# Fitting a nanobody to an anti-sigma-factor

How do you grip a surface that offers greasy side chains in one place and little more than backbone in another? That was the problem posed by this anti-sigma-factor from Gammaproteobacteria. Its largely helical site combined leucines and valines with a stretch rich in serine and glycine, and a scattering of charged residues. All the structures and outcomes here were computed, and none was measured.

The target sequence was: MDIKRTITECGDLIVKLNGDFDALSVAEIRPDFEAITAEVQQQIILDLRQVGFIDSSGIGAIVFLYKRLKAEGRGLELTGARGQPKQLLELLRIHQVISIR

The starting nanobody was: EVQLQESGGGLVQAGGSLRLSCAASGRTSSIKLMGWFRQAPGKEREFVAEIILNVGIRYYADSVKGRFTISRDNAKNTVYLQMNSLKPEDTAVYYCAAIVVDDDLGLYWGQGTQVTVSS

Predicted complex (target, then binder):
């Protein structure tokens, strides 16, 4: 799992994930997600365009990030999901809790 | 709060079968997904199978496709993993997981059940 970070002109953080979002990749990127929760950007955009598969561990990592940010009044948005990740997010109705664009 | 209790693990010879159960209790009406993961000694926990409860759609890891079947008992908030044609490489602790989606989000894990497949 590769992770790339970009700060927009508005100060939002875009986090791009590349690879499968499973138990192994969650363990690899946990320090990056923890660092993001300790930073100052008010809005985080998690870009899933390059994610080919996501399981319940990957969903759990998104839940972790969402809850930590919400506790600080910060926002999380998901974008770019396609294929199996898009289908899973829709079937779980994640949009009822986390904004999806 | 959701609690998950696995059962059905044990020792079995290669080629044999086992059926694991995961019973959910607590705030079970908001569970949207239940699934199975496994962890062999010295390895990371890996995905095995999951079922989306409202529509019954199932996903499997390639390594178990055709041999394992996830199913559910709608009345009891219980999911099963039927494991057929077991191999020594299936030896692991098997964990149940649940995703809750309501006003908020939750991920819950069971304590695990050991499956040992002897040659």
């Amino acid at each position: 799992m590769d992770i790339k970070r970009t700060i927009t002109e508005c100060g939002d953080l875009i986090v791009k994930l590349n690879g499968d979002f499973d138990a192994l990749s969650v363990a690899e990127i946990r320090p990056d997600f923890e660092a993001i929760t300790a930073e100052v950007q008010q809005q985080i955009i998690l870009d899933l365009r390059q994610v080919g598969f996501i399981d319940s561990s990957g969903i759990g990592a998104i839940v972790f990030l969402y809850k930590r940010l919400k506790a600080e009044g910060r926002g999380l948005e998901l974008t770019g999901a396609r294929g199996q990740p898009k289908q899973l997010l829709e079937l779980l109705r994640i949009h009822q809790v986390i904004s999806i664009r | 709060e959701v609690q998950l209790q696995e059962s059905g693990g044990g020792l079995v010879q290669a080629g044999g079968s086992l059926r694991l159960s995961c019973a959910a209790s607590g705030r079970t009406s908001s569970i949207k997904l239940m699934g199975w993961f496994r962890q062999a000694p010295g390895k990371e926990r890996e995905f095995v199978a999951e079922i989306i409860l409202n529509v019954g759609i199932r996903y499997y890891a390639d390594s178990v496709k055709g041999r394992f079947t996830i199913s559910r008992d709608n009345a009891k908030n219980t999911v099963y993993l039927q494991m057929n044609s077991l191999k020594p490489e299936d030896t692991a602790v098997y964990y149940c997981a649940a995703i809750v989606v309501d006003d908020d989000l939750g991920l819950y894990w069971g304590q695990g059940t050991q499956v040992t497949v002897s040659s």

We number residues sequentially along each chain, without an antibody numbering scheme. At the start, the nanobody's framework residues F37 and F47 covered the target around F53 to S57. CDR1 met target L92, CDR2 lay along the helix carrying L88 and L91, and CDR3 reached across G60 and V63 to K67. Each variant was made from the best design so far, the parent sequence, and a mutation was kept only if it improved the prediction.

## 1. I to V at position 57

We begin in CDR2, where I57 rested against target L91. Shortening it to valine left predicted affinity about the same, so the parent sequence stood. Valine still reached L91, which suggests that the extra methyl group had contributed little.

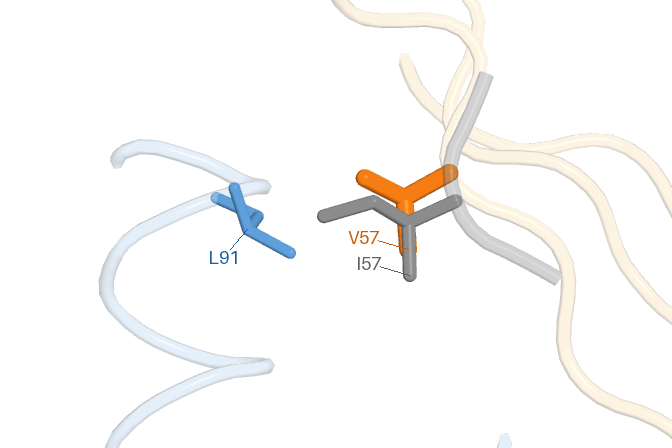
I to V at position 57 beside target L91, with the old side chain in gray, the new one in orange and the target in blue. The close-ups each come from a single predicted structure, whose polar contacts are dashed; the discussion ignores those that don't recur across predictions.

## 2. K to W at position 32

In CDR1, K32 only grazed target L92. With tryptophan there, the variant scored below the parent sequence. It could not be placed reliably on the target, so there were no trustworthy contacts to explain the loss.

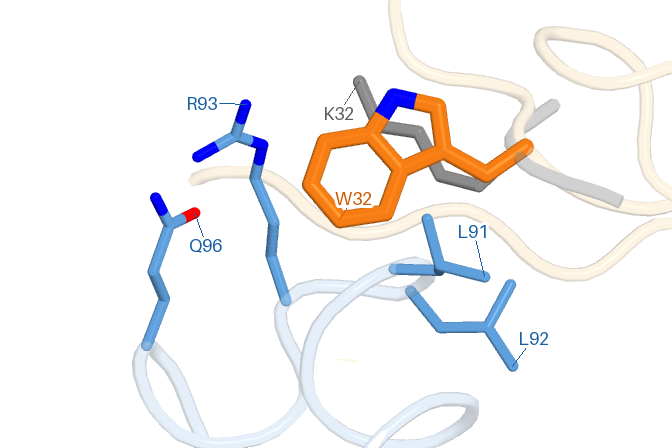
K to W at position 32, with target L91, L92, R93 and Q96.

## 3. N to S at position 54

The binder's N54 made glancing contact with target L91. Computed binding was essentially unchanged with serine. The smaller residue brushed L91 just as lightly, as one might expect at the fringe of an interface.

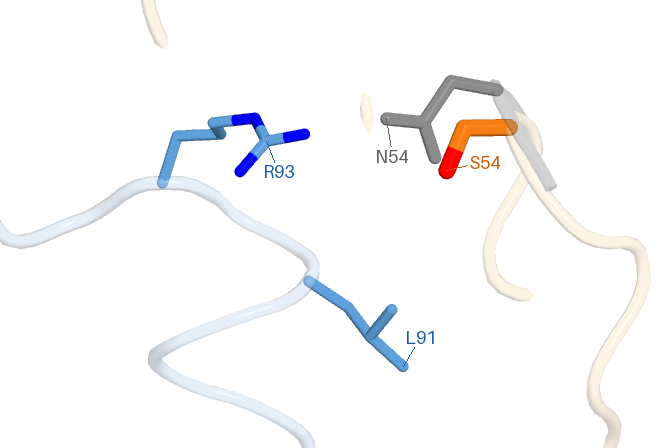
N to S at position 54, with target L91 and R93.

## 4. K to Y at position 32

This variant put tyrosine in place of K32, the lysine that skimmed target L92. Predicted binding was weaker. As with tryptophan, no dependable arrangement of the complex emerged, hinting that this position accommodated aromatic rings poorly.

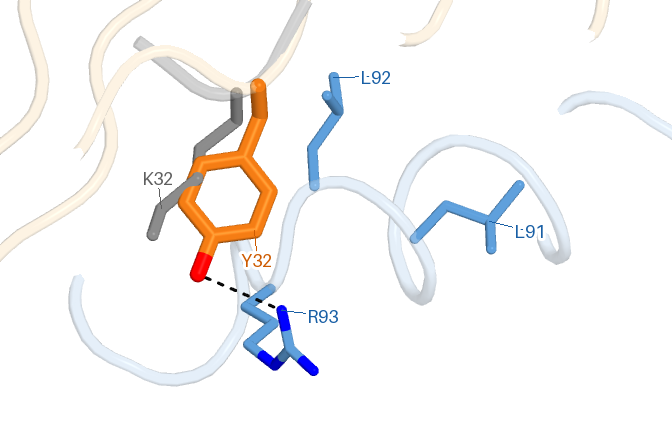
K to Y at position 32, with target L91, L92 and R93.

## 5. L to V at position 105

Now consider CDR3, where L105 lay against target V63, V97 and I98 while its backbone hydrogen-bonded to K67. Valine came out ahead in the prediction and entered the parent sequence.

It gave up I98 but kept the other contacts, and the neighboring binder residue D104 gained a salt bridge to target K67. Valine is shorter and branches closer to the backbone, so it may have let the loop settle more comfortably on this hydrophobic patch.

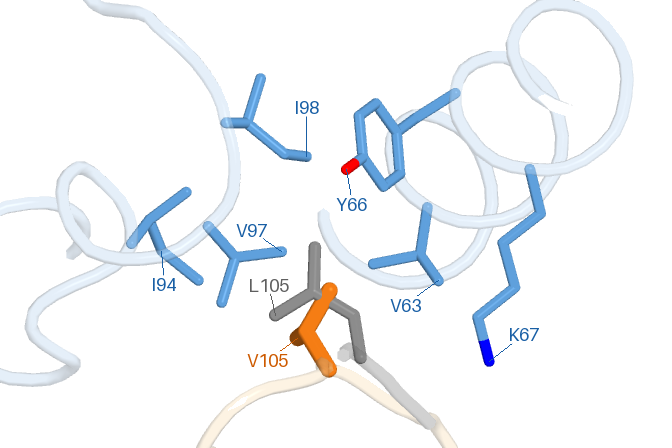
L to V at position 105, with target V63, Y66, K67, I94, V97 and I98.

## 6. Y to F at position 59

The binder's Y59 leaned on target Q84. When the mutation removed its hydroxyl, computed binding went down. Phenylalanine made only faint contact with Q84 and Q87. The hydroxyl had hydrogen-bonded to Q87 in the starting complex and may have helped position the ring, although that bond was not evident in this parent sequence.

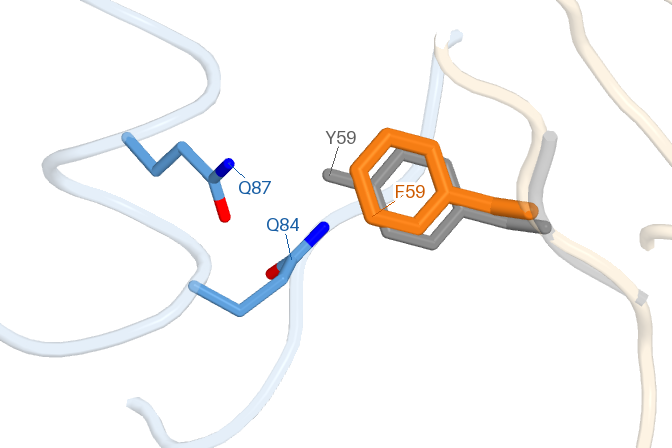
Y to F at position 59, with target Q84 and Q87.

## 7. L to I at position 107

In CDR3, L107 covered target G60, where the lack of a side chain exposes the helix backbone. Its isomer isoleucine gave lower predicted affinity. The G60 contact survived and binder V105 picked up target Y66 and I98, but binder F37 lost target A23. Moving the branch point may have shifted how the nanobody sat.

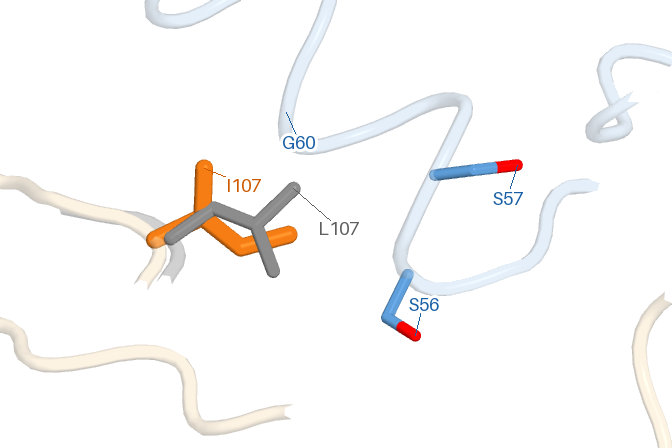
L to I at position 107, with target S56, S57 and G60.

## 8. V to Y at position 105

The binder's V105 touched target V63 and V97, with its backbone bonded to K67. Tyrosine came out behind in the prediction. All those contacts persisted, so they did not explain the drop; perhaps the ring added bulk that the patch could not use.

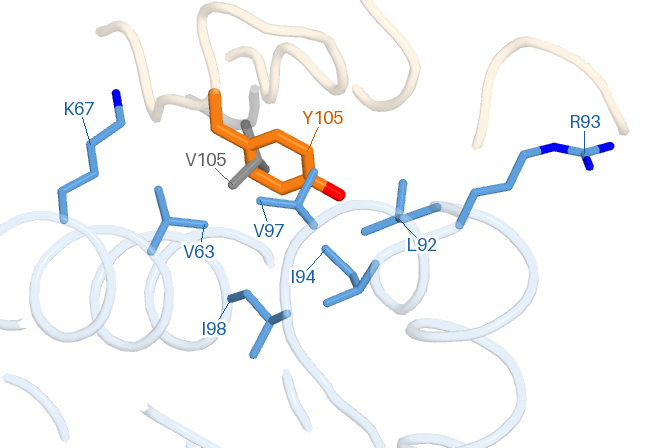
V to Y at position 105, with target residues including V63, K67, I94 and V97.

## 9. I to V at position 57

This mutation returned in the V105 background, where binder I57 only brushed target Q87 and L91. The variant scored level with the parent sequence and was not kept. Valine sat more closely against L91, apparently to little effect.

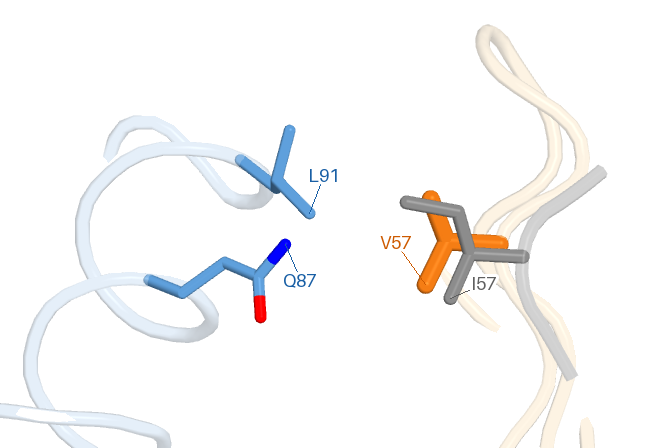
I to V at position 57, with target Q87 and L91.

## 10. K to M at position 32

In this parent sequence, K32 lay against target L92. Methionine, similarly flexible but uncharged, made predicted binding weaker. It touched both L92 and R93, so lost contact was not the explanation. Lysine had outperformed each less polar replacement, possibly because a charged tip suited a partly exposed position.

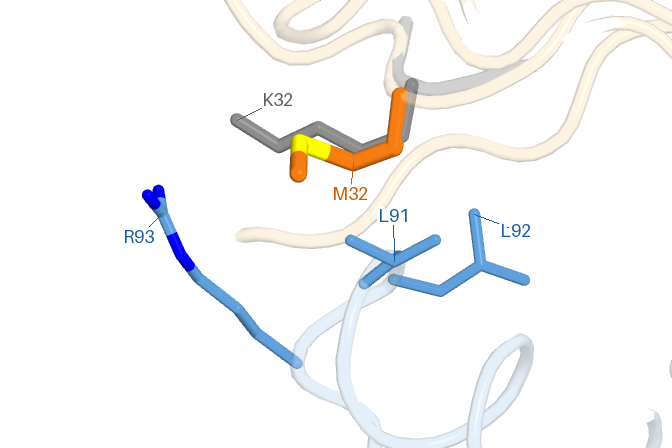
K to M at position 32, with target L91, L92 and R93.

## 11. D to T at position 104

Back in CDR3, D104 formed the salt bridge with target K67. Predicted affinity was higher with threonine, and the mutation was carried forward alongside V105.

The bridge was gone, and T104 merely grazed target V97. Elsewhere, however, binder L33 gained contact with target S56 and L88, and binder E50 settled against S56. Exposed salt bridges often repay little of the cost of shedding water, and giving this one up may have allowed a closer fit across the site.

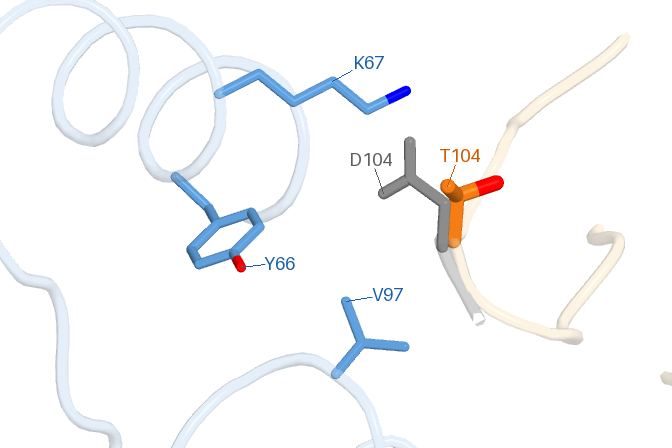
D to T at position 104, with target Y66, K67 and V97.

## 12. I to L at position 57

The binder's I57 was still in light contact with target Q87 and L91. The leucine variant scored below the parent sequence. Local contacts looked much the same, but binder L33 lost its hold on target S56 and L88. Since valine had been tolerated, branching near the backbone may have helped maintain the shape of CDR2.

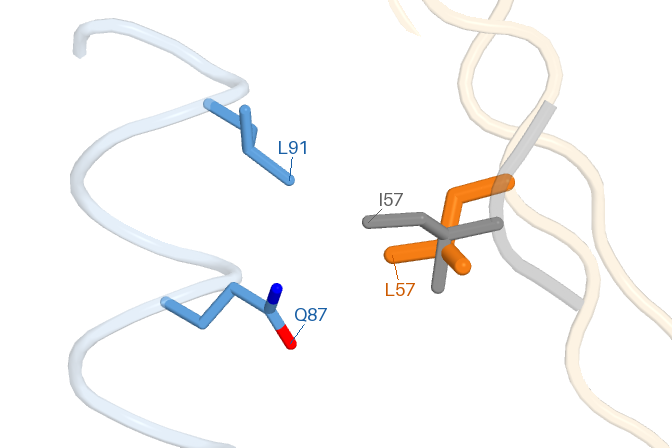
I to L at position 57, with target Q87 and L91.

## 13. Y to I at position 59

By now, binder Y59 lay against target F53 and Q84 and hydrogen-bonded to Q87. With isoleucine, computed binding went down sharply.

The hydrogen bond vanished, and F53 and Q84 were scarcely reached. Binder L33 lost target L88, binder E50 and L107 lost their packing against target S56, and binder K32 came near the like charge of target R93. Taken with the phenylalanine result, this suggested that both ring and hydroxyl mattered.

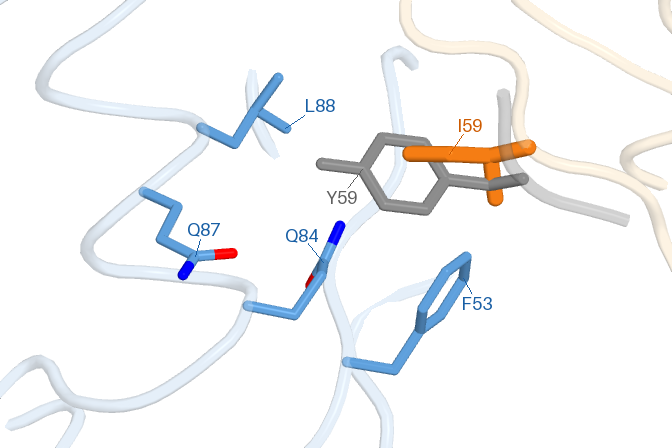
Y to I at position 59, with target F53, Q84, Q87 and L88.

## 14. I to W at position 52

In CDR2, I52 nestled against target L88 and L91. Predicted binding was far weaker with tryptophan. The modelled complex was too uncertain to interpret, though a plausible guess is that the large ring could not fit against those leucines.

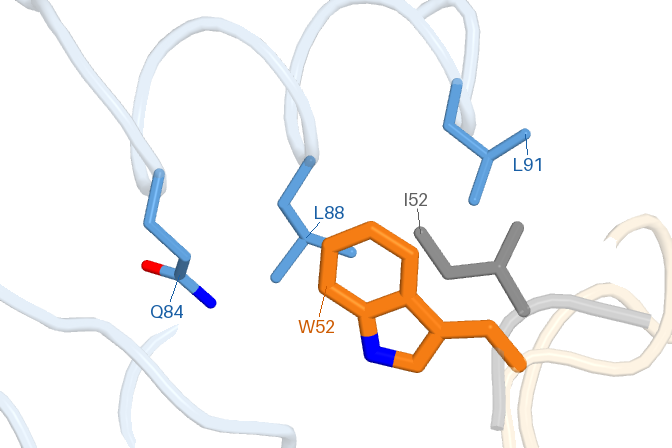
I to W at position 52, with target Q84, L88 and L91.

## 15. L to E at position 107

The binder's L107 now spanned target S56 and G60. Glutamate came out far behind in the prediction. It kept G60 but not S56, while binder V105 gained target I98. The likely cost was pressing a carboxylate against a surface with no compensating charge.

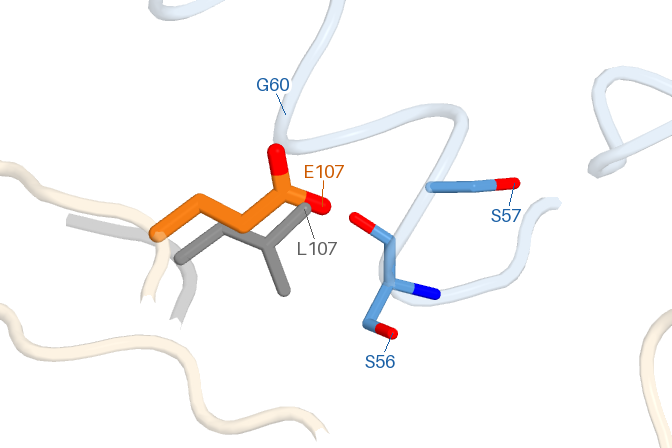
L to E at position 107, with target S56, S57 and G60.

## 16. R to T at position 58

R58 in CDR2 had no consistent contact with the target. With threonine, computed binding went up, and this variant became the parent sequence.

T58 made no lasting contact either, and binder V55 lost its packing against target L91, so the contacts did not account for the gain. Threonine favors extended backbone conformations and might have steadied the strand carrying Y59.

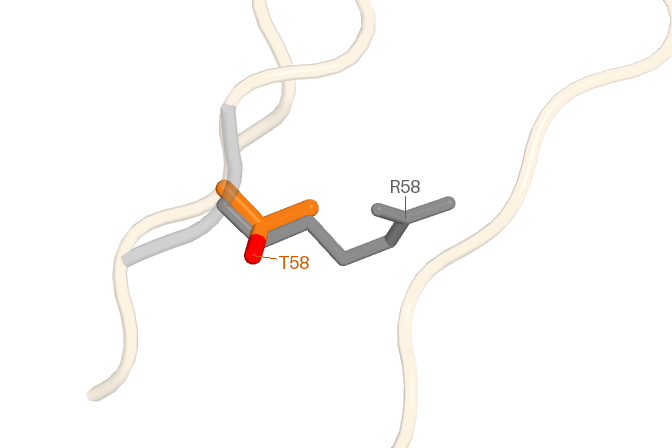
R to T at position 58, with no target residue near enough to be drawn.

## 17. V to L at position 105

Here V105 sat against target V63, I94 and V97, with its backbone bonded to K67. Restoring the original leucine made predicted affinity much lower, so valine stayed. Leucine kept all these contacts and added I98, but touching more of the target evidently did not mean fitting it better. As with tyrosine, extra bulk may have strained the loop.

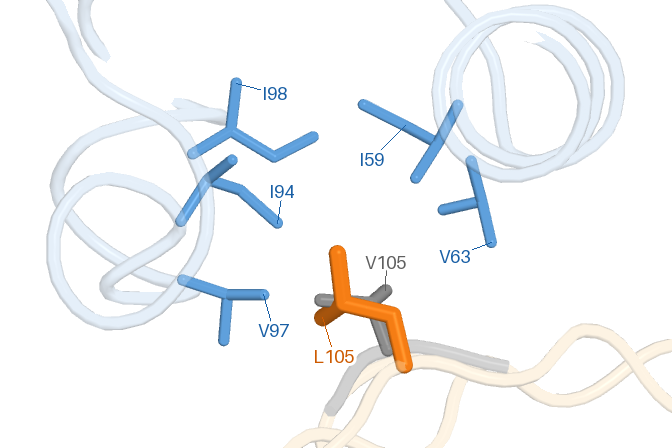
V to L at position 105, with target I59, V63, I94, V97 and I98.

## What this target asked of a binder

The best design combined R to T at position 58, D to T at position 104 and L to V at position 105. Its predicted binding was far stronger than that of the starting nanobody, and its interface was modelled with confidence.

Its sequence was: EVQLQESGGGLVQAGGSLRLSCAASGRTSSIKLMGWFRQAPGKEREFVAEIILNVGITYYADSVKGRFTISRDNAKNTVYLQMNSLKPEDTAVYYCAAIVVDDTVGLYWGQGTQVTVSS

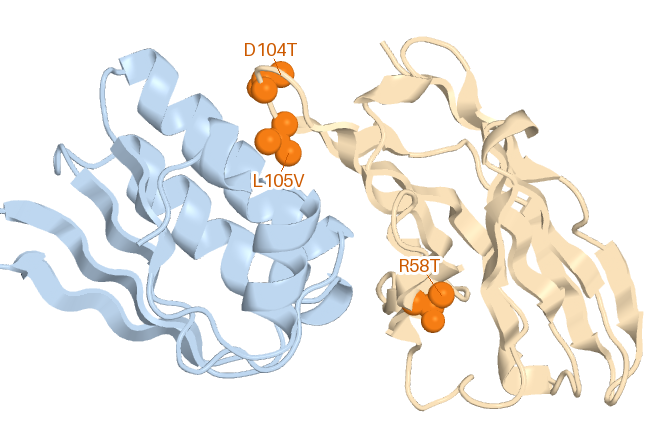
The whole final complex, with the target in pale blue, the binder in pale orange and the side chains that differ from the start as orange spheres.

Much of the modelled interface rested on binder residues that were never varied. F37 and F47 covered the region around target D55, and E50 hydrogen-bonded to target S56. L33 reached target S56, L88 and L92, while I99 met target S56 and I59.

Among the tested positions, the predictions favored aliphatic side chains of particular shapes: isoleucine at 52 against target L88 and L91, leucine at 107 over target G60, and a compact valine at 105 against target V63, I94 and V97. They favored tyrosine at 59, with its ring on target F53 and Q84 and a hydrogen bond to Q87. Around that core, they preferred threonine at 58 and 104, lysine at 32, and isoleucine or valine at 57.

The predictions argued against large rings at 32, 52 and 105, against a negative charge at 107, and against stripping Y59 of its ring or hydroxyl. On this surface, they favored side chains that fitted over those that simply reached farther.